# Fitting a nanobody to gamma-glutamylcyclotransferase

A protein surface that mixes aromatic rings with acidic side chains asks two things of a binder. The rings offer nonpolar area to cover, while the carboxylates need either water or a polar partner, and a binder has to satisfy both within a small space. This site on gamma-glutamylcyclotransferase from Cyanophyceae poses that problem for a nanobody, a single antibody domain with three binding loops, CDR1 to CDR3.

Target sequence: MRVFVYGTLKPGERFHQSYCADRLTSAQPAIARGQLFHLSLCGYPAMIVGDRQVRGFLLSFTEPSILSNLDWLEDYDPNSSPELNDYNRQEIEVFDTDGNSLGQAWAYIMNPERVRANGGIDLIDGWWEGNKY

Starting nanobody: EVQLVESGGGLVQPGGSLRLSCVGSGRTDDIAVMGWYRQAPGQEPEFLARIRVKGRIIYADSVKGRFTISRDLAKSTVYLQMDYLKPEDTAVYYCNAQLADRDTQAWGQGTQVTVSS

Co-folded model of the target and the binder:
């Protein structure tokens, strides 16, 4: 089970230890296509679909059940209309820092309308740090 | 190993306001949801409001429009602003946290709110 993380789940960020660290088999720097924002009204980031670079980590886990815990954290309901979720989980292609494909991984993606509604600030370099905010 | 401490309770006149605070300590990175309940003597606990760490807020219908939950993630603190208080709001108010495993909860000691008429 592989998840691309760009925010609070990254190694060293608020929720990594509680949700990831004990189940983690590997973590490596990775890049995905998209756009990254800091949600000024919320205090955490969001990624939207796009063609720029979002920098983060590819996390690998032994158990598929990790997605249930992450879905709960992100308030994602796979049985609900995507418009009712803040984030929606989808598979995306991820790349290493040299640009080689690492294959598909799960990621949590926000609708652009919700990014605007939550005061999204564009992170042009595609990198979020919780301690800056 | 999460501890919660409420403060801000007290005696207030009908129509008045109070702001409760709940400070978390210990392994606060384990907290996924924080919320408020109240219990009057001889009654079951009543849910009032909760806030998920990722933003979604839920209120009980009985307090919508009068109570406002908010948070300070950096301080692991949640607040309950209570406006237009009524005698029926008299109760012990408890802070609650639901942890990342989804089954474990932490409770504060409670703070008394008395609305005298």
């Amino acid at each position: 089970m592989r998840v691309f993380v760009y925010g609070t789940l990254k190694p060293g960020e608020r929720f990594h230890q509680s949700y990831c660290a004990d189940r983690l088999t590997s973590a490596q720097p990775a890049i995905a296509r998209g756009q990254l924002f800091h949600l000024s009204l919320c205090g955490y980031p969001a990624m939207i679909v796009g063609d720029r670079q979002v920098r983060g980590f590819l996390l690998s886990f032994t158990e598929p059940s990790i997605l249930s815990n992450l879905d709960w954290l992100e308030d994602y309901d796979p049985n609900s209309s995507p418009e009712l979720n803040d984030y929606n989980r989808q598979e995306i292609e991820v790349f290493d820092t040299d640009g080689n494909s690492l294959g598909q991984a799960w990621a949590y993606i926000m609708n652009p309308e919700r990014v605007r509604a939550n005061g999204g600030i564009d992170l042009i370099d595609g990198w979020w740090e919780g301690n800056k905010y | 190993e999460v501890q919660l401490v409420e403060s801000g309770g007290g005696l207030v006149q009908p129509g008045g306001s109070l702001r409760l605070s709940c400070v978390g300590s210990g392994r606060t990175d384990d907290i996924a949801v924080m919320g408020w309940y109240r219990q009057a003597p001889g009654q079951e606990p009543e849910f009032l409001a909760r806030i998920r760490v990722k933003g979604r807020i839920i209120y009980a219908d009985s307090v919508k429009g009068r109570f406002t939950i908010s948070r300070d993630l950096a301080k692991s603190t949640v607040y309950l602003q209570m406006d237009y208080l009524k005698p029926e709001d008299t109760a012990v108010y408890y802070c609650n946290a639901q942890l990342a495993d989804r089954d474990t909860q932490a409770w504060g000691q409670g703070t008394q709110v008395t609305v005298s008429s």

Numbering runs sequentially along each chain, without an antibody scheme. The target's aromatic residues here are F15, Y19 and W72 in helices and Y44 on a strand, and its acids include E74, D75 and D86.

Every structure and every effect on binding described here is predicted by computer, not measured. Each trial mutates the parent sequence, the best design so far, and its mutations are carried forward only if the variant ranks higher.

## Trial 1: R52→K and A100→G

In CDR2, R52 lies against target W72 and D75, hydrogen bonding to the backbone of the first and forming a salt bridge with the second. A100, in CDR3, rests on target Y19.

The variant ranks lower and has no reliable binding pose. Lysine keeps the charge but lacks arginine's flat guanidinium group, while glycine removes a methyl group and loosens the backbone. Either could be responsible.

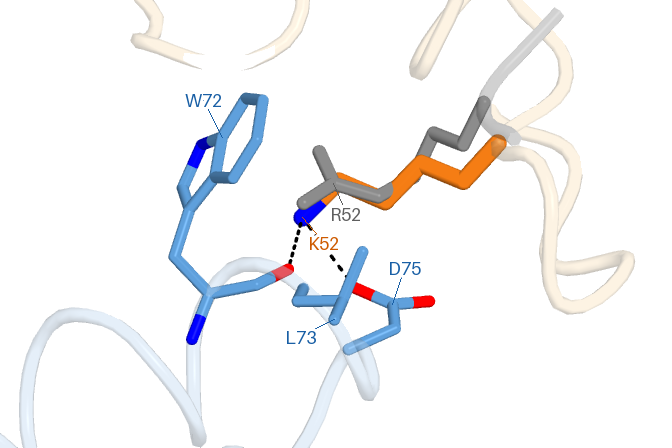
R52→K beside target W72, L73 and D75, with the old side chain in gray, the new one in orange and target residues in blue. Dashes in these pictures mark polar contacts in a single prediction; a bond that most other predictions lack is treated as absent in the text.

## Trial 2: D29→S and A100→I

D29 in CDR1 lies against target R14, and A100 meets target Y19 with only a methyl group for a side chain.

Predicted affinity increases, and both mutations enter the parent sequence. S29 hydrogen bonds to target S18, I100 covers S18 as well as Y19, and binder R56 gains a hydrogen bond to target N85. The larger hydrocarbon plausibly fits the helix surface better, though the two mutations cannot be separated here.

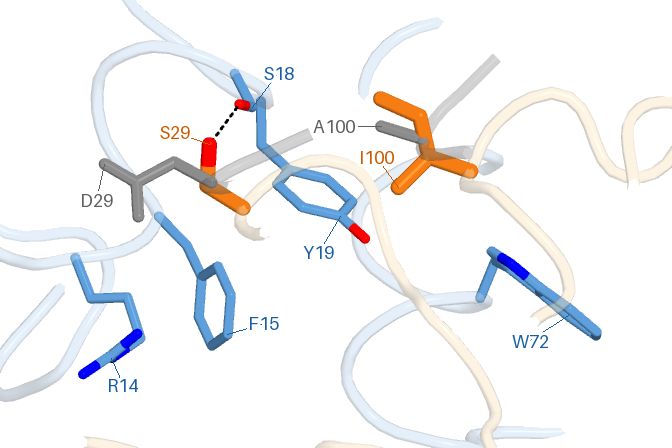
D29→S and A100→I with target R14, F15, S18, Y19 and W72.

## Trial 3: R56→K

R56 in CDR2 forms a salt bridge with target D75 and hydrogen bonds to D75, N85 and the backbone of L84.

This single mutation is predicted to be harmful, and the nanobody can no longer be placed with confidence. Since the charge is unchanged, arginine's reach and its spread of hydrogen bond donors probably matter along these target loops.

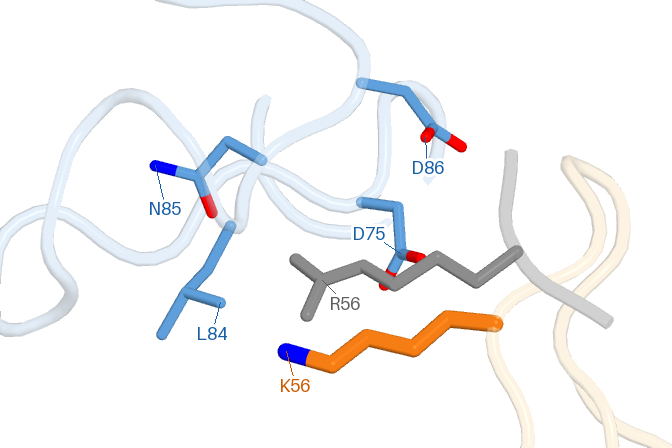
R56→K with target D75, L84, N85 and D86.

## Trial 4: V33→D and R52→H

V33 in CDR1 only grazes target W72, while R52 links that tryptophan to D75.

Predicted affinity decreases, and no clear pose emerges. Histidine is shorter than arginine and mostly neutral, so it would struggle to keep the salt bridge. Aspartate may add a penalty by bringing a charge close to the indole ring.

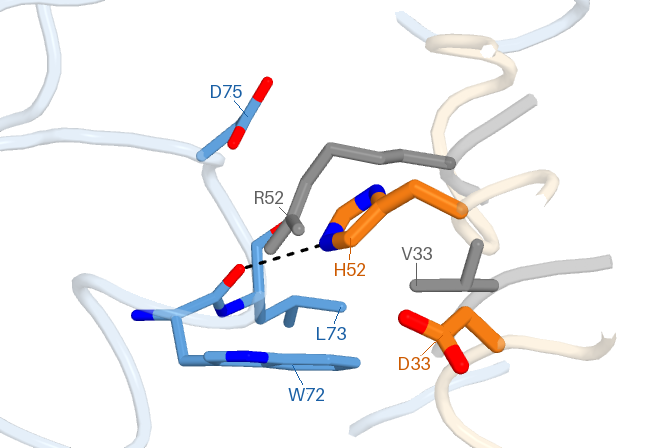
V33→D and R52→H with target W72, L73 and D75.

## Trial 5: I31→F and R52→K

I31 in CDR1 has no consistent contact with the target, whereas R52 engages both W72 and D75.

The pair ranks lower, with its placement uncertain. Lysine at 52 is shared with trial 1, which casts suspicion on it, but a bulky phenylalanine could also distort CDR1.

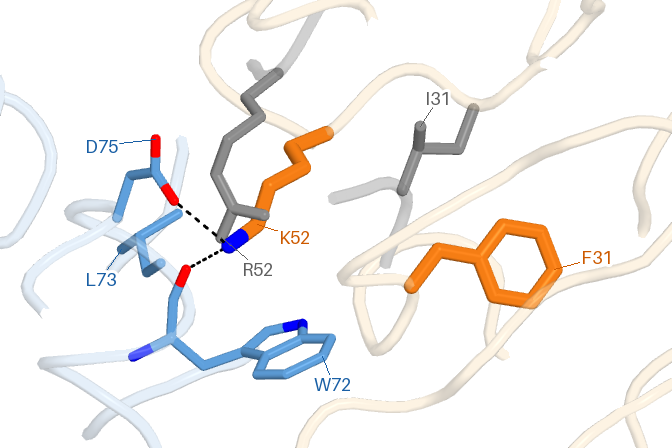
I31→F and R52→K with target W72, L73 and D75.

## Trial 6: A32→N, Q98→T and Q105→E

A32 in CDR1 and Q98 in CDR3 both lean on target W72. Q105, also in CDR3, makes no lasting contact.

Together the mutations are predicted to be helpful, and all three are kept. N32 stays against W72 and adds hydrogen bonds to its backbone and to target Y19. T98 only brushes W72, E105 remains unengaged, and binder R56 loses its packing on target D75 and its bond to N85. The new amide bonds are the most visible explanation, although N32 is not tested alone.

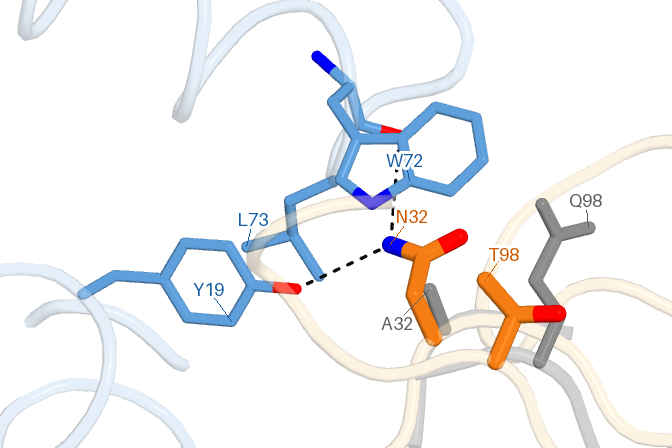
A32→N and Q98→T with target Y19, W72 and L73.

## Trial 7: N32→H and R52→K

Binder N32 and R52 both touch target W72 and hydrogen bond to its backbone. N32 also reaches Y19, and R52 pairs with D75.

The result ranks lower than the parent sequence. H32 keeps the Y19 bond and touches target W72 and L73, but gives up the backbone bond. K52 retains its polar links without arginine's packing. Hydrogen bonds from binder S29 to target S18 and from binder K54 to target T8 also disappear, suggesting a generally looser fit.

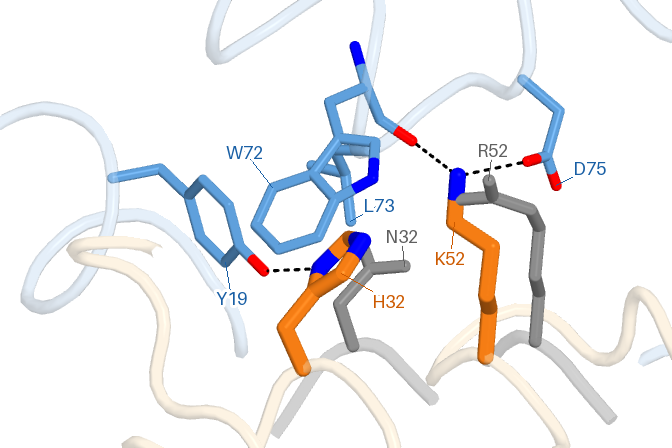
N32→H and R52→K with target Y19, W72, L73 and D75.

## Trial 8: V33→Y and R102→V

V33 and the CDR3 residue R102 both sit against target W72, and R102 also hydrogen bonds to target S68.

Predicted affinity decreases sharply, leaving no trustworthy pose. Tyrosine may be too large for the space beside W72, and valine can reproduce neither arginine's reach nor its side-chain hydrogen bonds.

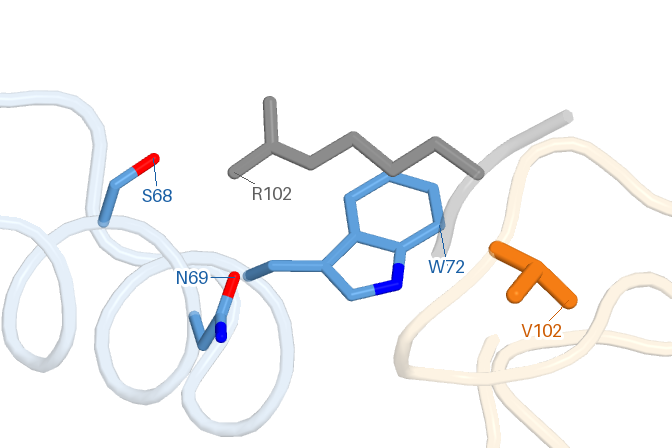
R102→V with target S68, N69 and W72, the variant overlaid on the parent's pose.

## Trial 9: S29→M, G55→S and I100→D

S29 hydrogen bonds to target S18, and I100 covers S18 and Y19. G55 in CDR2 lies just within reach of target Y44, D75 and D86.

This combination ranks far lower, and its binding geometry is unresolved. A carboxylate in place of isoleucine could be costly to bury, but the larger side chains at 29 and 55 may contribute too.

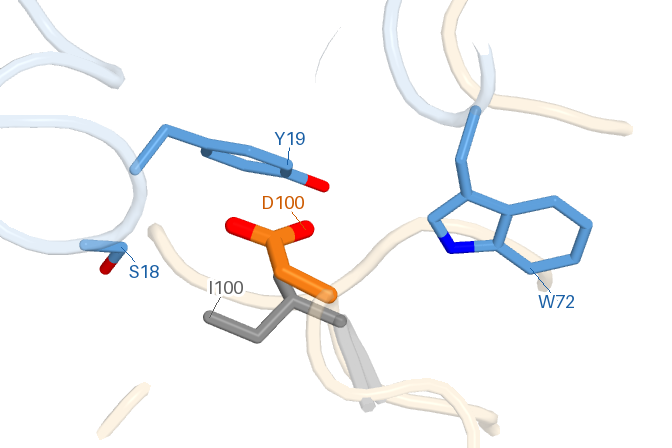
I100→D with target S18, Y19 and W72, the variant overlaid on the parent's pose.

## Trial 10: R52→D

This mutation reverses the charge of the binder residue that pairs with target D75 and holds the W72 backbone.

It is predicted to be harmful. D52 makes no stable contact, and the nanobody shifts. Binder R56 picks up a salt bridge to target D86, but CDR1 loses its hydrogen bonds to S18 and the W72 backbone. The effect belongs to position 52 alone, and probably reflects both lost contacts and repulsion from D75.

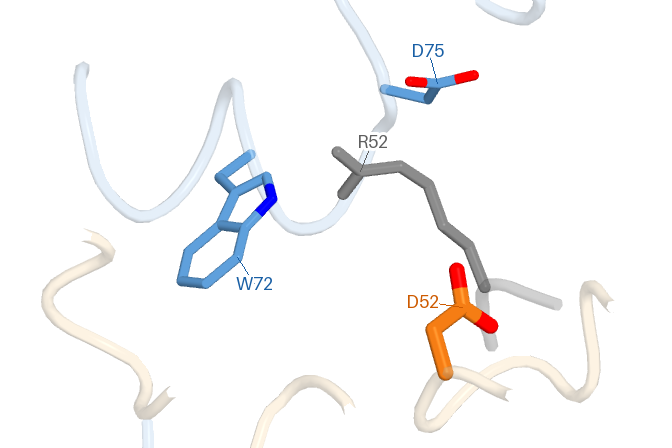
R52→D with target W72 and D75.

## Trial 11: V33→L and G55→A

V33 contacts target W72, while G55 skims Y44, D75 and D86. Each mutation adds a single carbon.

The variant ranks much lower and yields no dependable pose. Space may be tight at either position, or CDR2 may need a backbone conformation that glycine adopts most easily.

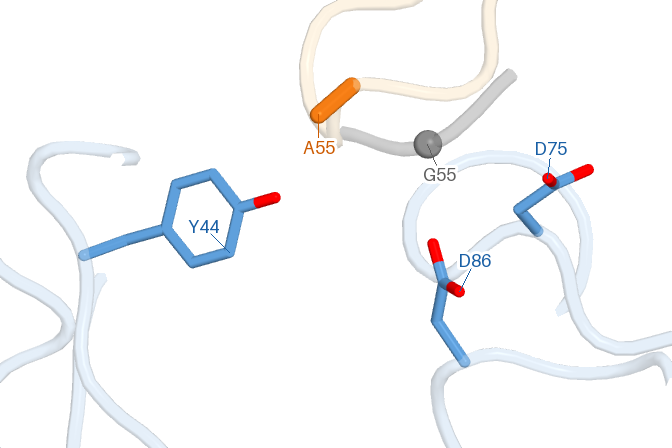
G55→A with target Y44, D75 and D86.

## Trial 12: R52→Q and I100→G

R52 spans target W72 and D75, and I100 lies over target S18 and Y19.

A large decrease in predicted affinity follows, with no settled placement. Glutamine cannot form a salt bridge and glycine has no side chain to pack, so two separate parts of the interface probably suffer at once.

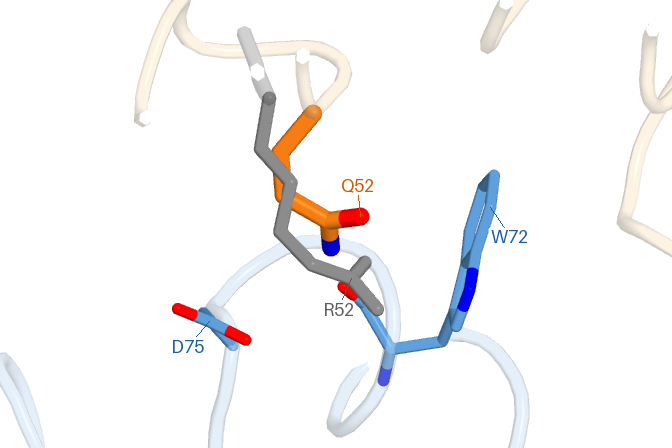
R52→Q with target W72 and D75.

## Trial 13: L99→D and R102→K

In CDR3, L99 makes glancing contact with target W72, while R102 rests on that residue and bonds to S68.

The pair is predicted to be very harmful. With no credible pose, contacts cannot explain why. Leucine may support the loop's shape, and lysine may cover an indole less well than arginine does.

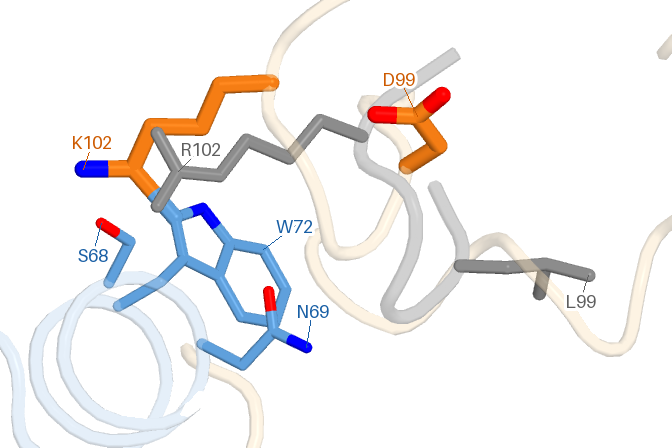
L99→D and R102→K with target S68, N69 and W72.

## Trial 14: S29→D

S29 hydrogen bonds to target S18 through both its backbone and its side chain. The mutation restores the starting residue.

Predicted affinity increases greatly, and D29 joins the parent sequence. It keeps only the backbone bond to S18. Binder T98 now packs against target W72 and the L99 backbone bonds to it, while N32 loses its bond to Y19 and R102 its bond to the S68 backbone.

These exchanges do not clearly explain so large a gain. Attraction to nearby target R14 is possible, though no salt bridge appears. The result also hints that I100 drove the gain in trial 2, but the surrounding sequence has since changed.

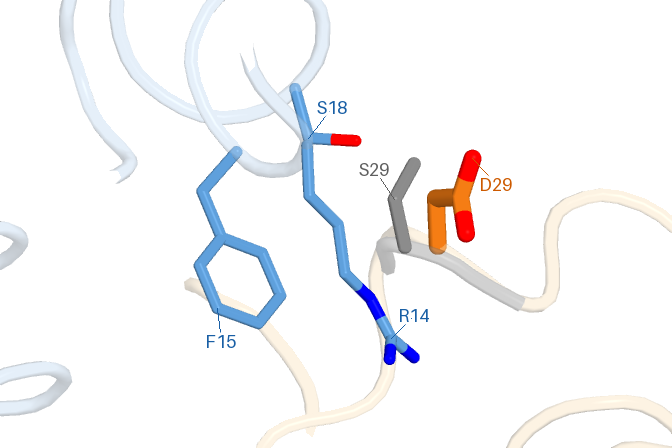
S29→D with target R14, F15 and S18.

## Trial 15: D30→Q and T98→S

D30 in CDR1 hydrogen bonds to target S18, and T98 sits against target W72.

The variant ranks higher and becomes the parent sequence. Q30 hardly meets S18, while S98 keeps the W72 contact. Binder K54 gains packing on target F15 and L73 as it leaves T8, I100 reaches target N69, and D29 loses its bond to S18. The interface seems to trade some hydrogen bonds for broader packing, with neither mutation isolated as the cause.

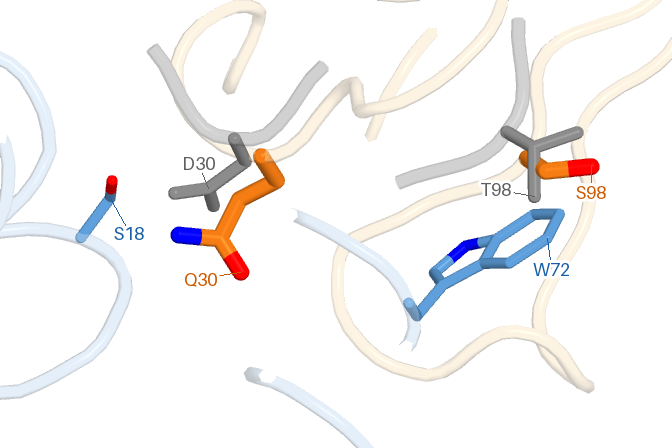
D30→Q and T98→S with target S18 and W72.

## Trial 16: V33→Y and L99→V

V33 touches target W72, and L99 hydrogen bonds to it through the binder's backbone.

These mutations are predicted to be strongly harmful, and no convincing pose is found. Tyrosine may crowd W72, as suspected in trial 8. Valine could in principle keep a backbone bond, but its branching close to the main chain may reshape CDR3.

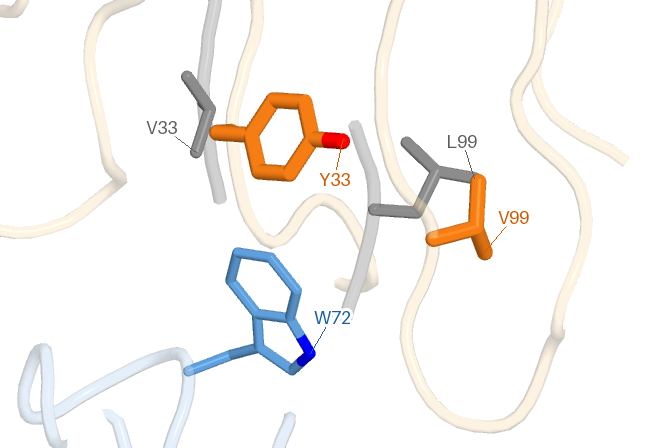
V33→Y and L99→V with target W72.

## Trial 17: V33→N and R102→Q

Binder V33 and R102 both contribute to the packing around target W72.

Predicted affinity decreases. Q102 still lies against W72, but N33 scarcely reaches it and binder S98 loses its packing there. N32 exchanges its bond to the W72 backbone for one to Y19. A looser enclosure of the tryptophan is the likely cost.

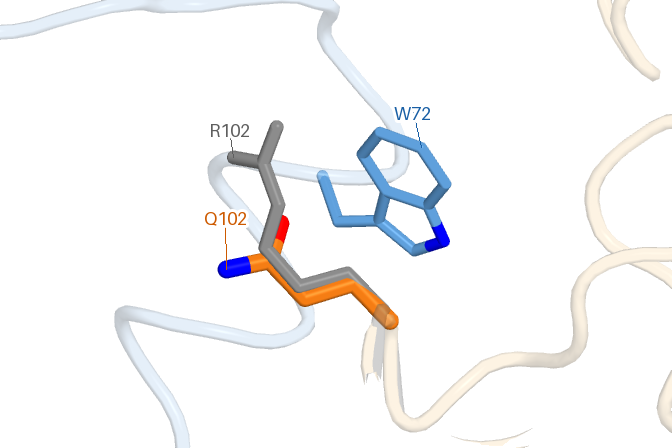
R102→Q with target W72.

## What this target wants from a binder

The best design comes from trial 15 and ranks far higher than the start. It carries D30→Q, A32→N, Q98→S, A100→I and Q105→E, and its interface is predicted with confidence.

Final sequence: EVQLVESGGGLVQPGGSLRLSCVGSGRTDQINVMGWYRQAPGQEPEFLARIRVKGRIIYADSVKGRFTISRDLAKSTVYLQMDYLKPEDTAVYYCNASLIDRDTEAWGQGTQVTVSS

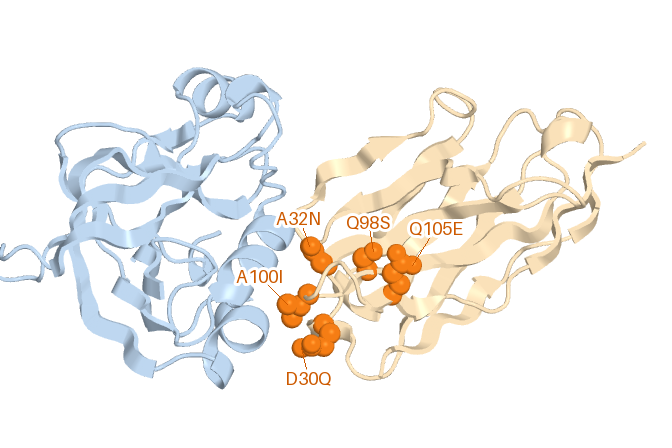
The final complex, with the target in pale blue, the binder in pale orange and side chains that differ from the start as orange spheres.

The predictions favor a binder that surrounds target W72. Binder N32, V33, R52, S98 and R102 pack around it, N32 and R52 hydrogen bond to its backbone, and the L99 backbone also bonds to it. Nearby, they favor nonpolar cover for the other rings, with I100 on target Y19, V53 on F15, and the long chain of K54 on F15 and Y44.

For the acidic patch, they favor a positive CDR2, with R52 pairing with target D75, K54 with E74, and R56 with D75 and D86. Single mutations support arginine over aspartate at 52 and over lysine at 56. They also support aspartate over serine at 29, although D29 has no steady contact in the final model.

The changes to avoid are replacing R52, R56, L99 or R102, making V33 larger or polar, giving G55 a side chain, and putting glycine or aspartate at 100. Most of these appear only alongside other mutations, so they are warnings drawn from lower-ranking combinations, and their individual effects remain uncertain.